The surface that the binder covers on this target, a CGGC domain-containing protein, is mostly helical, and it mixes hydrophobic side chains with small polar and positively charged ones. The binder is a helical miniprotein of 85 residues.

Target: MKKIAILACKMIREQNLCPADAKCLVALSRKEGEFERYKNDDVSILGIMDCGGCEGNKTRAICSLLLFKTQLVALKENIDVLHIGTCMMKFCPRKDDIIAAVKEKAGIEIIEGTHKYAPPTIFGN

Starting binder: QSEEELEEEIIDVMEEILKFFEEFIAAMETGGSPEELKKLSEKARDILSRMDRIIEENGLPEDSDVTVMFKDYQAEIREVLEKLQ

Co-folded model of the target and the binder:
């Protein structure tokens, strides 16, 4: 059983450009996009976290990861893989710095991407 | 330099909090010896002090995100510390 989490863009979530993280959850349930790697495996998602905000630095993303891992410890759980959401890969100007920082502190496999569906702007404004 | 140094201090103490809770859960599941529980209590007190020092030495406002987060974790650690004694 692979236990995964997703790191998503806080701005996209707060502006309701990807309501309820549905694109990531649908892609996971169908094992599409970067989740095709799990087609022959059991996979469980333990959470969808965000980067903490654009007004910060890489520190917000690391703190979000550490807070999430601390909560998992209390639940006697862990994660094997962290997926960087497609929203971050397409729209975050700091993604490379955040990914590098998270890799240094995570101690787990990092996969860049989740779904391959239409970008968040499909609903306009 | 103080912003990068502060960021590293925050991350370091957060990692210690994570390790502390890992050790605490393991001890509760396996039955910790009196010596193990005393070591955990000492670690808890050290973490509480480091969080206070980070807030004070860097002049962090009471309503800052870091201060609020640290105070919440301090409350959790104090609850665990009471169970260890």
């Amino acid at each position: 059983m692979k236990k995964i989490a997703i790191l998503a863009c806080k701005m996209i979530r707060e502006q309701n450009l990807c309501p309820a993280d549905a694109k990531c959850l649908v892609a996971l349930s169908r094992k599409e996009g970067e989740f095709e790697r799990y087609k022959n495996d059991d996979v469980s998602i333990l959470g969808i976290m965000d980067c903490g905000g654009c007004e910060g630095n890489k520190t917000r993303a690391i703190c979000s990861l550490l807070l999430f891992k601390t909560q998992l410890v209390a639940l006697k759980e862990n994660i094997d893989v962290l997926h960087i959401g497609t929203c971050m890969m397409k729209f975050c100007p700091r993604k490379d710095d955040i990914i590098a920082a998270v890799k240094e502190k995570a101690g787990i496999e990092i996969i860049e991407g989740t779904h391959k569906y239409a970008p968040p702007t499909i609903f306009g404004n | 330099q103080s912003e990068e140094e502060l960021e590293e201090e925050i991350i370091d103490v957060m990692e210690e909090i994570l390790k502390f809770f890992e050790e605490f859960i393991a001890a509760m599941e396996t039955g910790g010896s009196p010596e193990e529980l005393k070591k955990l209590s000492e670690k808890a007190r050290d973490i509480l002090s480091r969080m206070d020092r980070i807030i004070e030495e860097n002049g962090l406002p009471e309503d800052s995100d870091v201060t609020v987060m640290f105070k919440d974790y301090q409350a959790e650690i104090r609850e665990v510390l009471e169970k260890l004694q």

The structures and outcomes described here are computational predictions, plausible but not verified by experiment. Each variant is made from the best design so far, called the reference, and is compared with it. Mutations are always in the binder.

The starting design has no reliable placement on the target, so its residues have no contacts to describe. The first variant changes Asp46 to Glu in binder helix 2. It ranks about the same and is not kept. With one acid exchanged for a longer one, the placement remains uncertain.

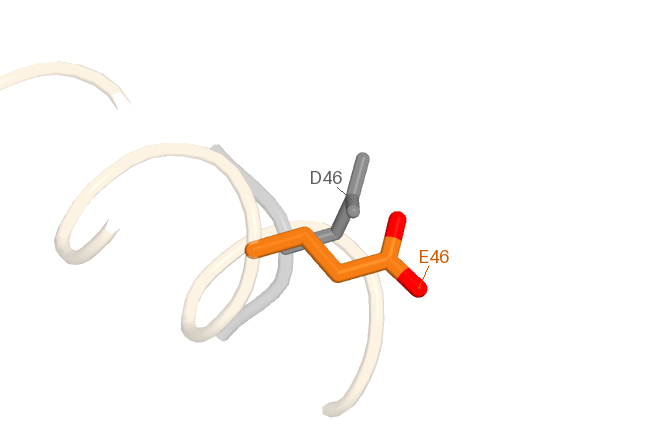
Asp46 to Glu, with the old side chain gray and the new one orange; target residues, blue in these close-ups, are too distant to appear. Only one of the repeated predictions is pictured each time, with dashes for its possible hydrogen bonds; a bond that most other predictions lack is treated as absent in the text.

Four mutations in helix 1 come together next: Glu7 to Asp, Met14 to Arg, Ile25 to Leu and Glu29 to Asp. The variant ranks worse and is dropped. It too lacks a dependable pose, and no single mutation can be blamed.

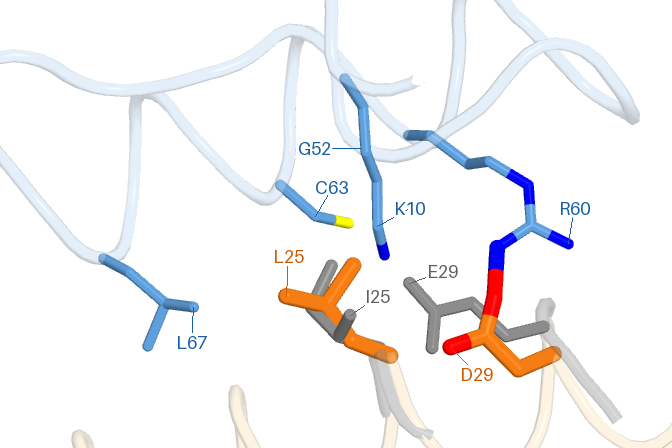
Ile25 to Leu and Glu29 to Asp, with the old binder laid onto the new pose, near target Lys10, Gly52, Arg60, Cys63 and Leu67.

In helix 3, Asp65 to Glu lengthens a side chain while keeping its charge. The ranking is essentially unchanged, so Asp65 stays. The model still cannot settle where the binder sits.

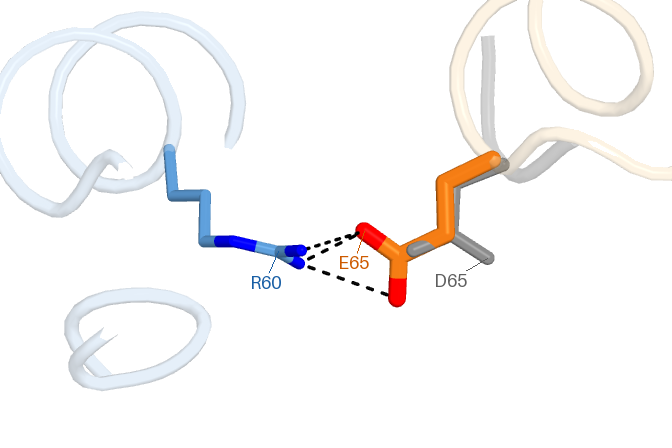
Asp65 to Glu, shown with target Arg60.

Glu3 to Arg, Glu15 to Lys and Glu29 to Thr make helix 1 more positive. Together they are expected to hurt, and they are set aside. Repulsion from the target's basic residues is one possibility, but there is no trustworthy pose to check it against.

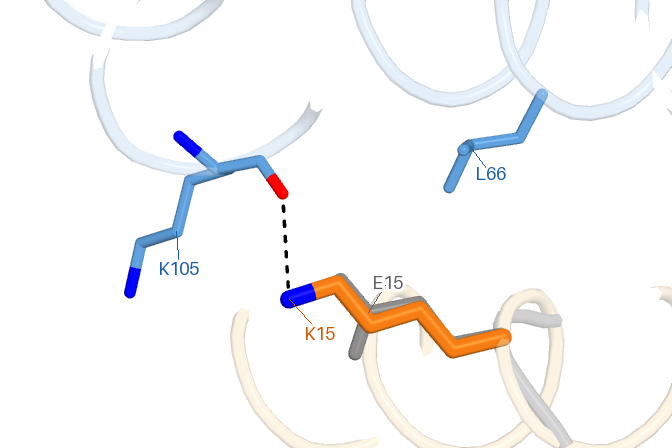
Glu15 to Lys, shown with target Leu66 and Lys105.

Another variant pairs Ile25 to Val in helix 1 with Ser41 to Thr in helix 2. It ranks better and becomes the reference. The binder now has a defined placement, with Val25 resting against target Val73 and Lys76, while Thr41 makes no lasting contact. A compact hydrophobic side chain may suit position 25, although the two mutations are not tested separately.

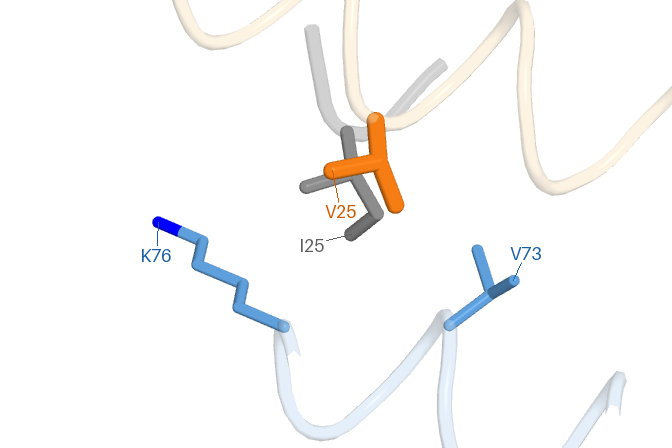
Ile25 to Val, shown with target Val73 and Lys76.

Binder Glu7 hydrogen-bonds to target Asn57 and lies against target Thr59. Changing Glu7 to Asp, this time alone, gives a variant predicted to bind more tightly, and it is carried forward. Asp7 keeps both contacts and adds a hydrogen bond to Thr59. The shorter side chain probably holds its carboxylate at a better distance for this polar patch.

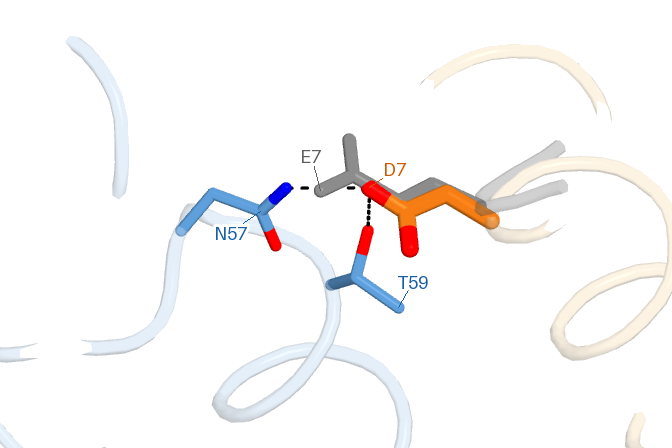
Glu7 to Asp, shown with target Asn57 and Thr59.

Leu18 to Phe enlarges a helix 1 side chain that sits against target Lys69 and Thr70. This mutation is expected to hurt, so Leu18 remains. The ring keeps Lys69 but trades Thr70 for Val73. Elsewhere, binder Asp7 loses its hydrogen bond to target Asn57, and binder Glu22 loses touch with target Val73. The extra bulk seems to disturb the seating of the whole helix.

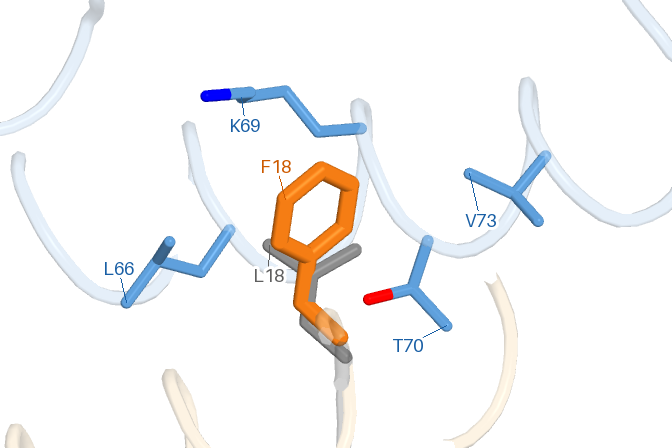
Leu18 to Phe, shown with target Leu66, Lys69, Thr70 and Val73.

Glu29 to Asp shortens a residue that both leans on target Lys76 and forms a salt bridge with it. The variant ranks better and takes over as the reference. Asp29 keeps the salt bridge and gives up the packing. A less flexible acid may pay a smaller price for holding the charge pair, though the contacts alone do not explain the gain.

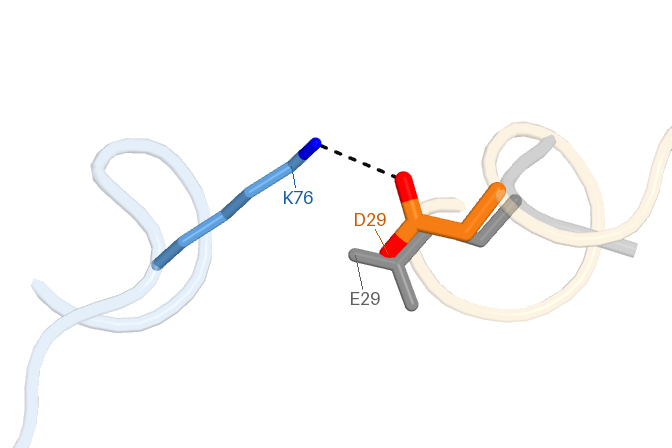
Glu29 to Asp, shown with target Lys76.

Ile11 to Gln, Glu15 to Lys and Asp29 to Glu then alter three interface residues at once. In the reference, Ile11 touches target Thr59 and Ile62, Glu15 lies along target Leu66 and Lys105 and pairs with the lysine's charge, and Asp29 pairs with target Lys76. The combination ranks far worse and is discarded. The binder no longer has a reliable placement. Making a hydrophobic contact polar and facing one lysine with another are both plausible causes, but their shares cannot be separated.

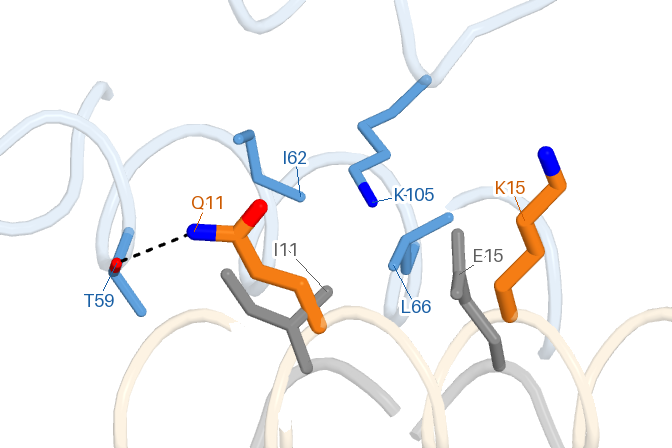
Ile11 to Gln and Glu15 to Lys, shown with target Thr59, Ile62, Leu66 and Lys105.

Leu18 to Glu puts a charge where the leucine meets target Lys69 and Thr70. Binding is predicted to be much weaker, and the leucine stays. Glu18 touches Lys69 without forming a salt bridge, and it loses Thr70. A carboxylate here probably sheds water without gaining a partner. Both replacements tried at this position lose Thr70, suggesting that shape matters as well as hydrophobicity.

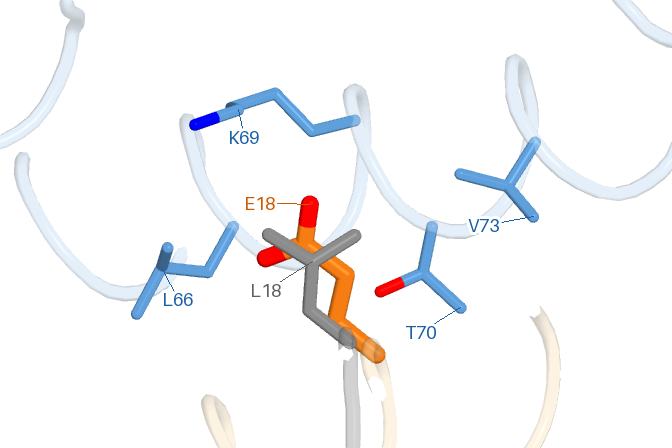
Leu18 to Glu, shown with target Leu66, Lys69, Thr70 and Val73.

Lys43 to Arg in helix 2 and Ala75 to Val in helix 3 change residues with no persistent target contact. The pair makes no appreciable difference to the ranking and is not retained. Both new side chains also stay clear of the target. Binder Met14 picks up a contact with target Leu67, apparently to little effect.

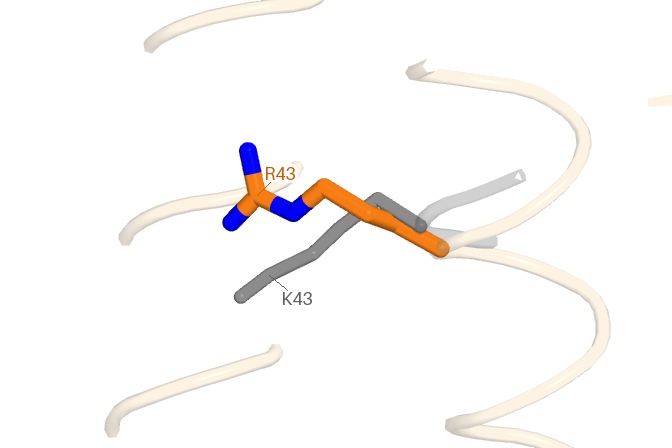
Lys43 to Arg, with no target residue near enough to draw.

The following variant combines Gly32 to Leu in a loop, Pro34 to Glu in helix 2 and Tyr73 to Leu in helix 3. Of the old residues, only Tyr73 is in steady contact with the target, at Leu67 and Thr70. The set is expected to help, and all three are carried forward. Binder Leu73 keeps only the Leu67 contact, and binder Met14 shifts from target Cys63 to Leu67. The smaller side chain may allow snugger hydrophobic packing, but Leu32 and Glu34, though off the interface, could contribute through the binder's fold.

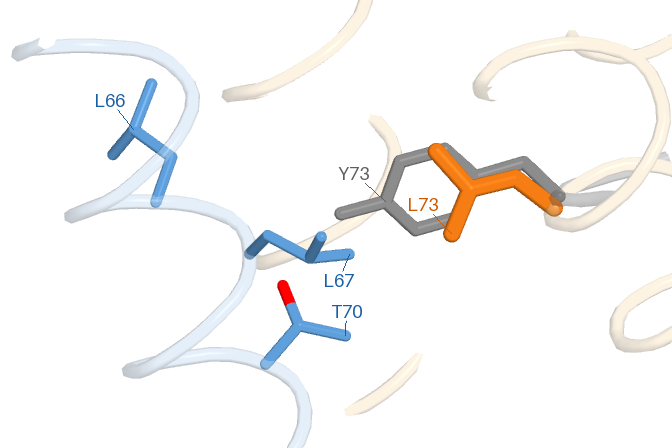
Tyr73 to Leu, shown with target Leu66, Leu67 and Thr70.

Asp7 to Glu restores the longer acid where the aspartate hydrogen-bonds to target Asn57 and Thr59 and packs against the latter. The variant is predicted to bind more weakly, so Asp7 is retained. Glu7 holds on to Thr59 but loses Asn57. This supports the idea that the shorter acid fits the patch better.

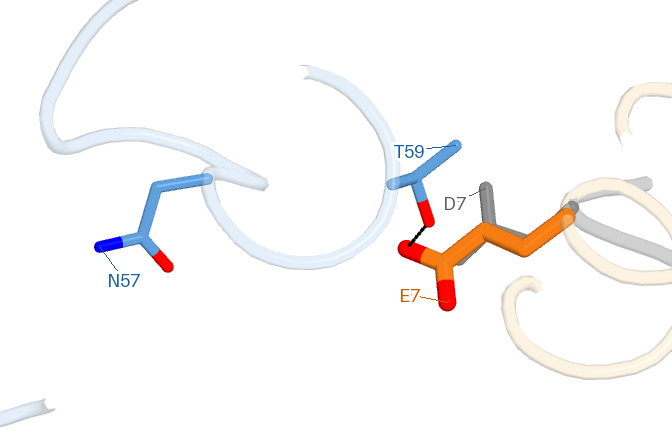
Asp7 to Glu, shown with target Asn57 and Thr59.

The same Asp7 to Glu mutation is now joined by Glu15 to Asp, which shortens the residue lying on target Leu66 and salt-bridged to target Lys105. This variant ranks much worse and is dropped. Glu7 hydrogen-bonds only to target Asn57, while Asp15 merely grazes Leu66 and Lys105, and the salt bridge is gone. Since Asp7 to Glu alone costs less, position 15 likely needs the reach of glutamate as well as its charge.

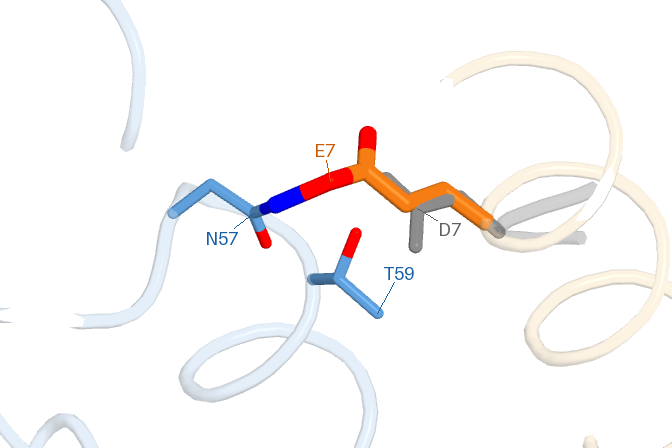
Asp7 to Glu in the double mutant, shown with target Asn57 and Thr59.

Phe21 to Leu removes an aromatic ring in helix 1 that rests on target Thr70. The mutation is expected to hurt, and Phe21 is kept. Leu21 touches target Val73 and Ala74 as well as Thr70, so its new contacts do not account for the loss. The ring may cover the threonine better or support the binder's own core.

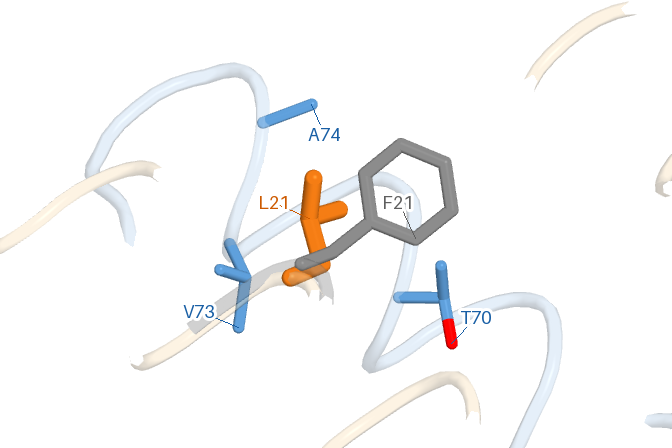
Phe21 to Leu, shown with target Thr70, Val73 and Ala74.

Glu3 to Gln in helix 1, Ser33 to Thr in a loop, and Asp72 to Asn and Glu76 to Ser in helix 3 all change residues without stable target contacts. The variant ranks better and becomes the reference. None of the new side chains engages the target steadily either, so direct contacts offer no explanation. Removing acids may ease repulsion within a very negative binder.

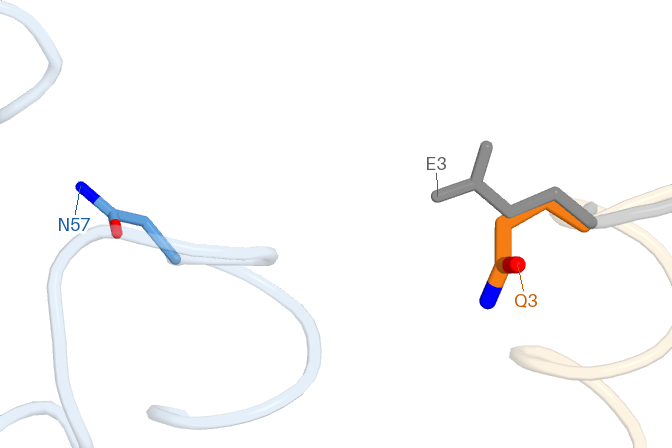
Glu3 to Gln, shown with target Asn57.

This design is the best overall. It ranks far better than the start and has a confidently predicted interface.

Final binder: QSQEELDEEIIDVMEEILKFFEEFVAAMDTGLTEEELKKLTEKARDILSRMDRIIEENGLPEDSDVTVMFKNLQASIREVLEKLQ

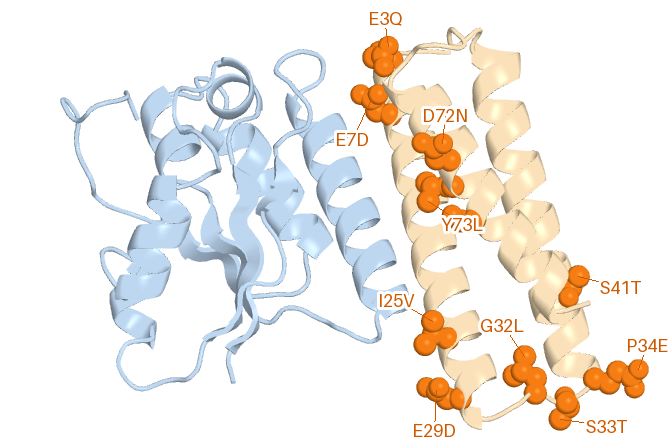
The final complex, with the target pale blue, the binder pale orange and the side chains that differ from the start as orange spheres.

The predictions favor a binder that lays a hydrophobic stripe along the target's helical face and borders it with acids. In helix 1, Ile11 covers target Thr59 and Ile62, Met14 covers Leu66 and Leu67, Leu18 meets Lys69 and Thr70, Phe21 rests on Thr70, and Glu22 and Val25 meet Val73, with Val25 also reaching Lys76. From helix 3, Met69 and Leu73 close over target Leu67, and Met69 also touches Cys63. Position 18 does best with a medium-sized aliphatic side chain, and position 21 with an aromatic ring.

The favored length of each acid depends on its site. Short aspartates suit position 7, which hydrogen-bonds to target Thr59 in the final model, and position 29, which pairs with target Lys76. Position 15 appears to need the longer glutamate to reach target Lys105. At position 65, aspartate pairs with target Arg60, though glutamate was tried there only before the binder had a defined pose.

The predictions argue against a ring or an acid at position 18, leucine at 21 and the longer acid at 7. Less certainly, because these changes come only in combinations, they also argue against a polar residue at 11 and a shorter or positive one at 15.